A leucine midway along the target's C-terminal helix marks the centre of the site, where both helices of a 63-residue minibinder meet a hydrophobic strip edged with charges. The target is a type I restriction modification DNA specificity domain-containing protein from Bacteroidales. All structures and binding outcomes here are computed predictions, not measurements.

Target sequence: MGNWQSGATPSRLRKDYYNGDIPWLKTGDLNDSVIKSIPETITRKALEETSVKLNPTGSVLIAMYGATIGKIGILALPATTNQACCACVDYMCDKMFLFYFLLANRKRFVAMGGGGAQPNISKEKITNTHIPLPPLSEQHRIVAKIEELFVHFDKIESSLQA

Starting binder: MLKKIFLEILKIQFEIFSLFEESEKKSGKKSKKVEEYSEYFEEFLSIISEELKKVVKKIKKKN

Computed backbone of the complex, before any changes:
């Protein structure tokens, strides 16, 4: 299906872990869209010495808990994340198809994590969630149509506000 | 609002996909139902896209 991996927060006491060249995403940076910029950074030392993981361009992220639970994003650049984000890497489907599946099913995933006292999204349950997969070429065509529709929605909403 | 409504429609379409895949697995036989439904879903999106294009044009004429 794909590999899901959690991030980490390098020790804040180690100033040599921060203000480097490696983007470090927090759940507040998730925008339900493509993520093109991430303001906070960490150093290569943090990457090498802590459990933070570098996720490639195209990784699909979801917030597993916190105020932005269920919010998602797609990386336009390689980045690390804090521990509240989970990233899907190396999946066998179109990444935008996965993105729209997650976006459409946010409420379901938030509800699945409600077995305890605190709402969270279970990494185990999202990893084991069945994603319906038509042939890859059809995934590409479906994604293209979804994106075309969102362009039309934007034009209509923009015109009504004017 | 339009995007949120559309996302609920997408959720339902993904659930229908899952039901066809479950039916295929339980039968133990590969079928064309998943592929046929995905083609229908693509056509459904195309129809909506063409109608929304018409709505955009009408809004531009009023402005």
């Amino acid at each position: 299906m794909g590999n899901w991996q959690s991030g980490a927060t390098p020790s804040r006491l180690r100033k040599d872990y921060y203000n480097g060249d490696i983007p470090w995403l927090k759940t507040g940076d998730l925008n339900d869209s493509v993520i093109k910029s991430i303001p906070e950074t960490i150093t290569r030392k943090a990457l090498e010495e802590t459990s933070v993981k570098l996720n490639p361009t195209g990784s699909v992220l979801i917030a597993m808990y916190g105020a932005t639970i269920g919010k998602i994003g797609i990386l336009a650049l390689p980045a690390t994340t804090n521990q509240a984000c989970c990233a899907c890497v190396d999946y066998m489907c179109d990444k935008m198809f996965l993105f729209y599946f997650l976006l459409a099913n946010r409420k379901r995933f938030v509800a699945m994590g409600g077995g305890g006292a605190q709402p969270n999204i279970s990494k185990e349950k999202i990893t084991n969630t069945h994603i319906p997969l038509p042939p890859l070429s059809e995934q590409h065509r479906i994604v293209a149509k979804i994106e075309e529709l969102f362009v039309h929605f934007d034009k209509i909403e923009s015109s009504l506000q004017a | 609002m339009l995007k949120k409504i559309f996302l609920e429609i997408l959720k339902i379409q993904f659930e229908i996909f899952s039901l066809f895949e479950e039916s295929e697995k339980k039968s133990g036989k590969k079928s064309k139902k998943v592929e046929e439904y995905s083609e229908y879903f693509e056509e459904f999106l195309s129809i909506i896209s063409e109608e929304l294009k018409k709505v955009v044009k009408k809004i531009k004429k009023k402005n």

That leucine is target L149. Residues cited up to 63 are the binder's, and higher numbers are the target's. Each candidate is compared with the parent, the best design so far.

M1I, E21A and E42K together give a large predicted loss. No reliable pose emerges, so the cause must be inferred from the parent, where E21 hydrogen-bonds to target H130 and the L133 backbone, and E42 pairs with target R141. Alanine cannot make those bonds, and lysine may repel the arginine.

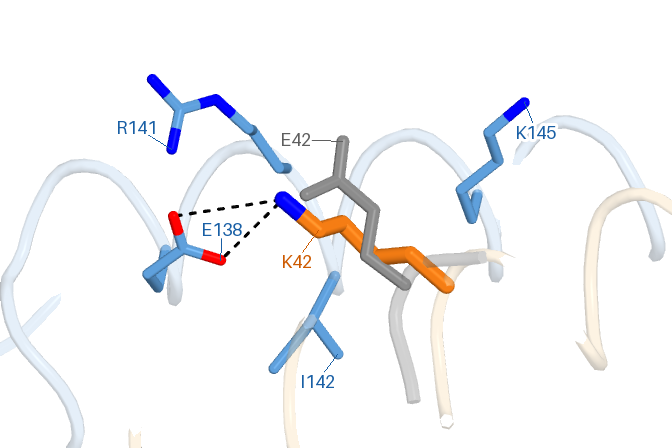
E42K is shown with the old side chain gray, the new one orange, and target E138, R141, I142 and K145 blue. Here and below, any dashes link polar atoms that lie close in one sampled model; the text counts only contacts that most of the models share.

Combining F41Y, S46T and V55L is predicted to impair binding, and the binder's placement becomes uncertain. In the parent, F41 rests on target I142, S46 hydrogen-bonds to K145 and V55 meets I156. A tyrosine hydroxyl beside the nonpolar I142 could be costly, though any of these mutations might be responsible.

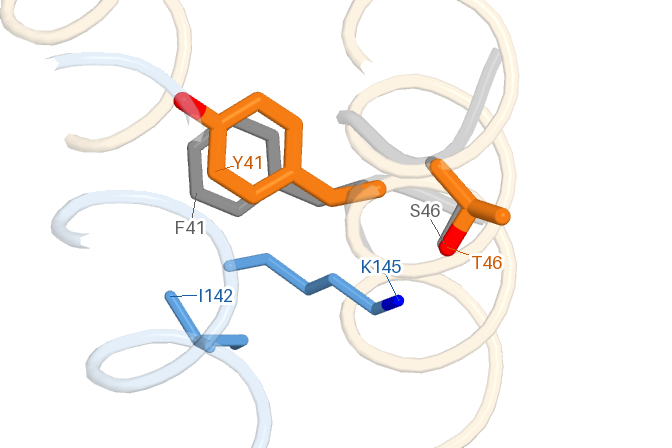
F41Y and S46T appear with target I142 and K145.

With F6Y, V55R and I59L, predicted affinity decreases sharply. The parent's F6 lies among target I146, L149, F150 and F153, while V55 and I59 cover I156. The new contacts cannot be assigned, but a hydroxyl and a charge plausibly suit this oily surface poorly.

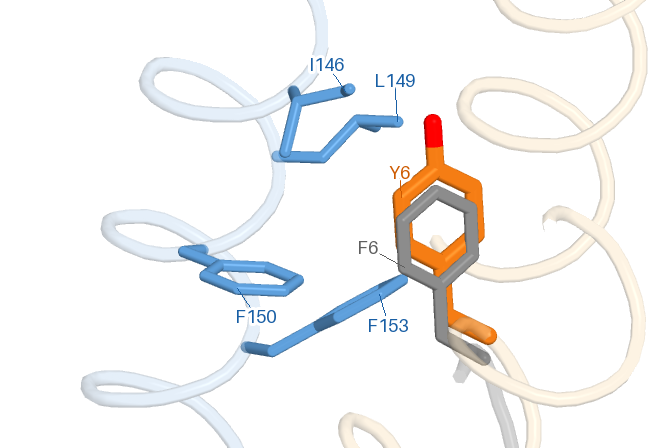
F6Y is drawn among target I146, L149, F150 and F153.

S49L leaves predicted binding essentially unchanged. On the second helix, serine's hydrogen bonds to target E148 and H152 give way to leucine packing against the same residues, with L149 contact retained. The exchange appears even, and the parent is kept.

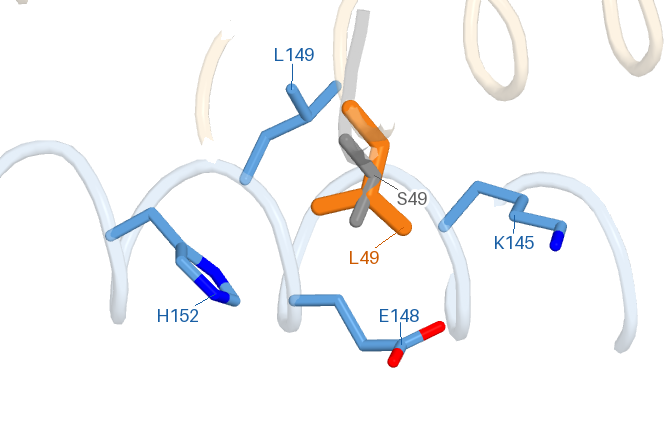
S49L is shown beside target K145, E148, L149 and H152.

The candidate carrying L2V, E42Q and S49L shows a predicted loss and has no dependable pose. Valine shortens a side chain that reached target F153 and I156, and glutamine removes the charge that paired with R141. Since S49L alone is neutral, suspicion falls on the other two.

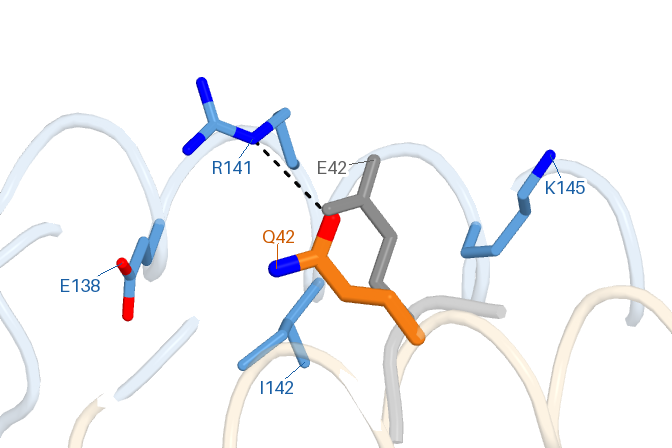
E42Q appears with target E138, R141, I142 and K145.

F17V, S18D, F41R and I59V are predicted to impair binding severely. In the parent, F17 lies against target P132 and P134, and F41 against I142. Shrinking one ring to valine, replacing the other with a charge and adding aspartate nearby may undo this hydrophobic patch, although the modelled complex is too uncertain to show it.

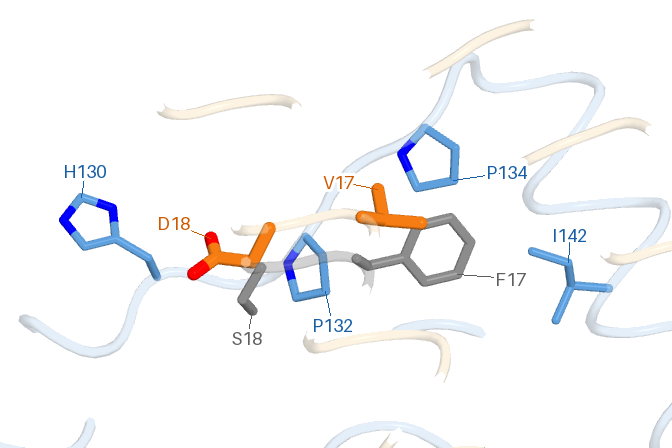
F17V and S18D are drawn with target H130, P132, P134 and I142.

After E39K alone, predicted binding is about the same. Glutamate and lysine both merely graze target E138, which may be why reversing the charge matters little. The starting design remains the parent.

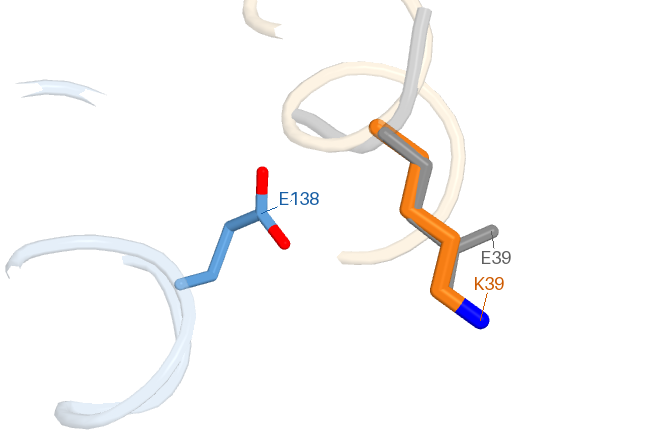
E39K is shown near target E138.

S18A, S38A, E42Y and L52I yield a predicted gain and are all carried forward. A18 settles against target P132, while A38 keeps contact with E138 but leaves P134. Y42 trades the R141 salt bridge for packing along R141 and K145, and I52 adds L149 to its contacts with H152 and F153. Binder E39 takes over the bridge, along with the unfavorable closeness to E138. Broader nonpolar contact may explain the gain, but no mutation can be credited separately.

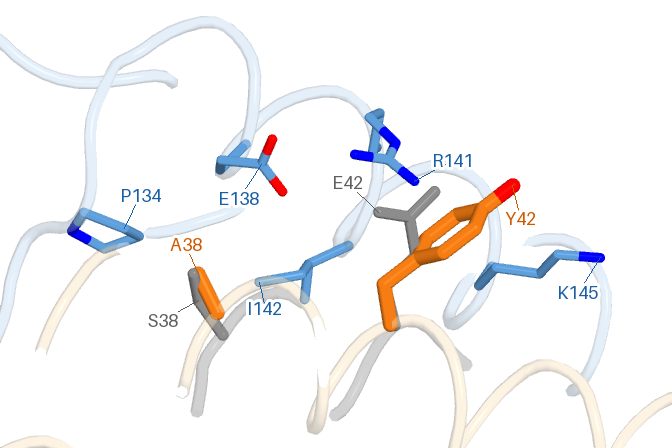
E42Y and S38A appear with target P134, E138, R141, I142 and K145.

On this parent, F6Y, E8K, A38Y and L45F greatly reduce predicted binding, leaving the pose unresolved. E8K places a like charge where glutamate paired with target K107, and larger rings at 38 and 45 may crowd the target helix. F6Y again accompanies a loss, though never in isolation.

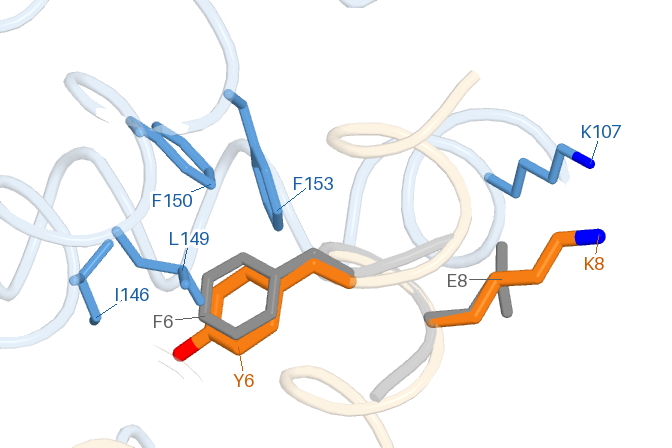
F6Y and E8K are drawn with target K107, I146, L149, F150 and F153.

Predicted affinity holds roughly steady with E21S, A38G, E39K and Y42E, and none is retained. S21 loses the hydrogen bond to target H130, G38 makes only faint contact, and the R141 salt bridge returns from position 39 to 42. The contacts do not explain why the lost interactions cost so little.

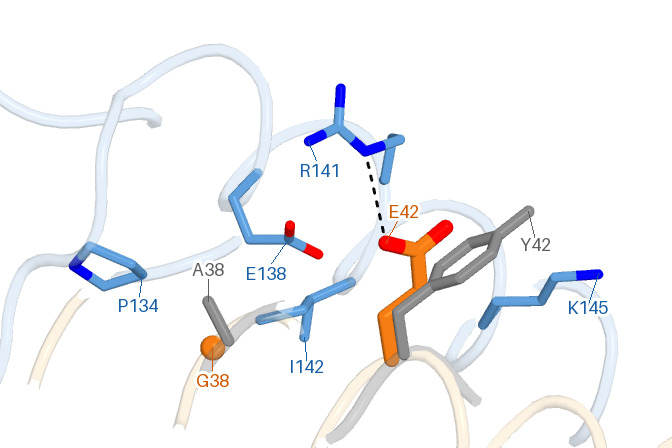
Y42E and A38G are shown with target P134, E138, R141, I142 and K145.

E15P, F17Y, E39R and N63A produce a predicted loss, without a trustworthy pose. E15 has no stable partner on the target, but proline there could distort the first helix. Tyrosine also brings a hydroxyl toward target P132 and P134, and arginine cannot keep E39's bridge to R141.

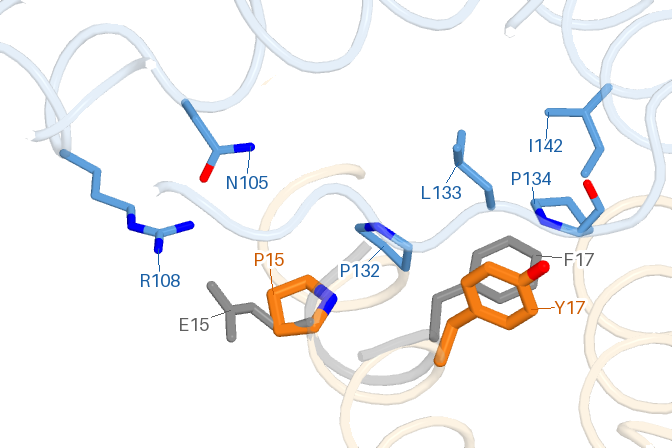
F17Y and E15P, overlaid on the parent's pose, appear with target N105, R108, P132, L133, P134 and I142.

F17L is predicted to improve binding greatly, and this candidate becomes the parent. Leucine touches target P132 and P134 just as phenylalanine did. Elsewhere, binder L7 gains contact with target A104, while E39 loses its bridge to R141. The gain belongs to this one mutation, yet the contacts hardly account for it. Perhaps a smaller, flexible side chain lets the first helix seat better.

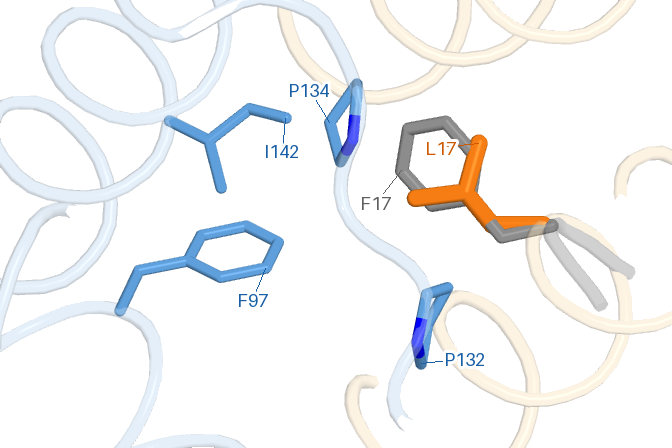
F17L is drawn with target F97, P132, P134 and I142.

A candidate with F14V, A18V, E21A and A38G shows a large predicted loss and cannot be placed with confidence. The parent's F14 sits among target F97, Y100, F101, A104 and P132, an aromatic-rich patch that valine probably cannot fill. Losing E21's hydrogen bond to the L133 backbone and putting glycine in a helix may add to the cost.

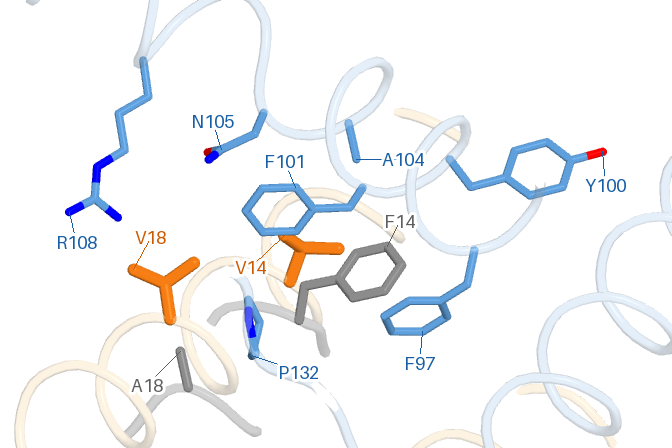
F14V and A18V are shown with target F97, Y100, F101, A104, N105, R108 and P132.

With E22I, V34T and E39K, predicted affinity increases, and all three pass into the parent. I22 rests on target H130, which glutamate only brushed, and T34 preserves valine's contact with P134. K39 lies against E138, replacing a like-charge pairing. Because E39K alone was neutral earlier, the gain may come from its companions or depend on the changed background.

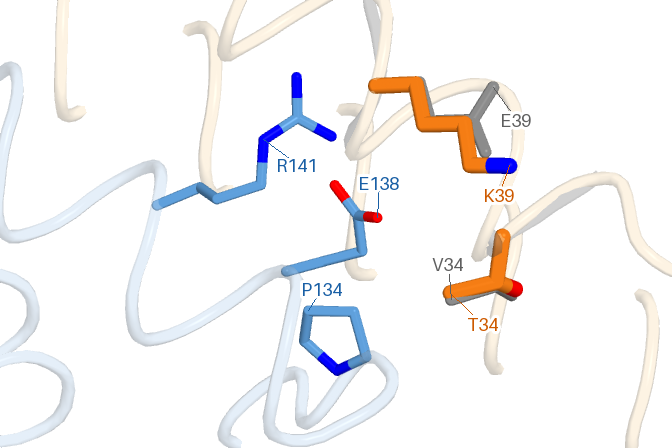
E39K and V34T appear with target P134, E138 and R141.

I48V makes no appreciable difference to predicted binding and is not kept. Both side chains reach target L149, so isoleucine's extra carbon seems dispensable.

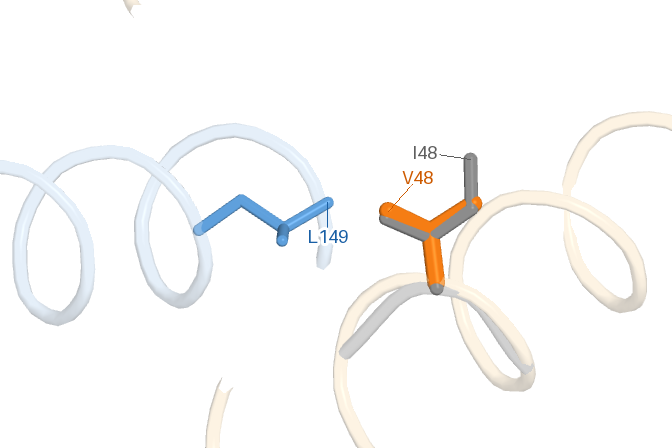
I48V is drawn beside target L149.

For K3L, L10F, I22L and K39D, predicted binding is strongly reduced. L3 keeps contact with target F150 but forfeits the D154 salt bridge. F10 spreads from I146 onto L149 and F150, and binder F6 loses those same partners, suggesting that the new ring displaces it. L22 still meets H130, while D39 pairs with R141 at the price of approaching the acidic E138.

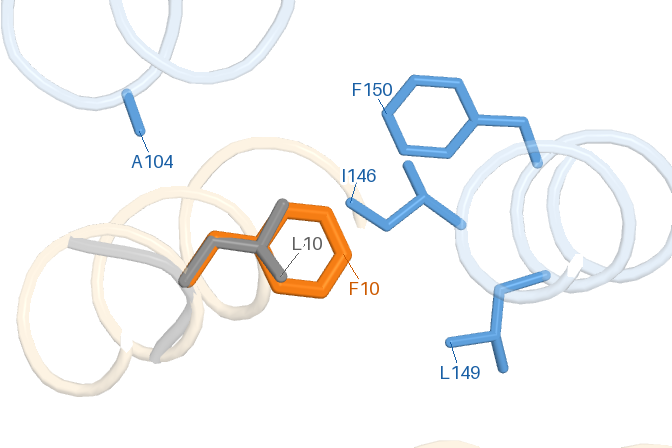
L10F is shown with target A104, I146, L149 and F150.

The best design overall carries F17L, S18A, E22I, V34T, S38A, E39K, E42Y and L52I. It shows a large predicted gain over the start, with a confidently modelled interface.

Final binder: MLKKIFLEILKIQFEILALFEISEKKSGKKSKKTEEYAKYFYEFLSIISEEIKKVVKKIKKKN

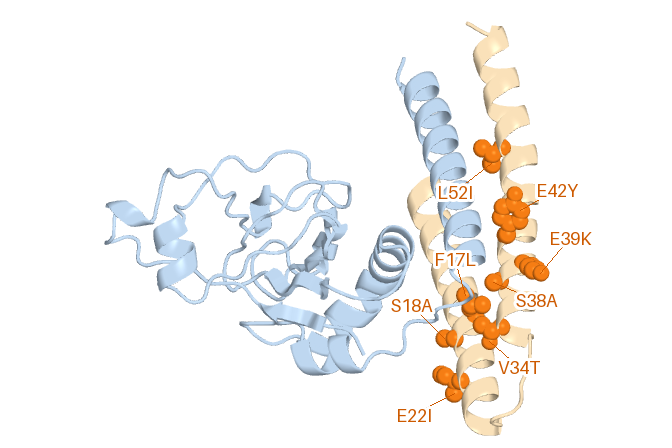
The whole final complex shows the target in pale blue, the binder in pale orange and the side chains that differ from the start as orange spheres.

Against this target, the predictions favor a continuous, well-fitted hydrophobic face. On the binder's first helix, that means phenylalanine at 6 against target I146, L149, F150 and F153, leucine beside it at 10, and phenylalanine at 14 against F97, Y100 and F101. Leucine at 17, facing target P132 and P134, is the best-supported choice because it was tested alone. On the second helix, nonpolar residues at 41, 45, 48, 52, 55, 56 and 59 follow the target from I142 to I156.

At the rim, the favored design has alanines at 18 and 38, isoleucine at 22 and tyrosine at 42, and keeps salt bridges from binder K3 and E8 to target D154 and K107. Position 39 accepts glutamate or lysine, 48 isoleucine or valine, and 49 serine or leucine. The predictions disfavor candidates with polar groups at 6 or 41, a small residue at 14, added bulk at 10 or proline within the first helix, although each of these warnings rests on mutations made in combination.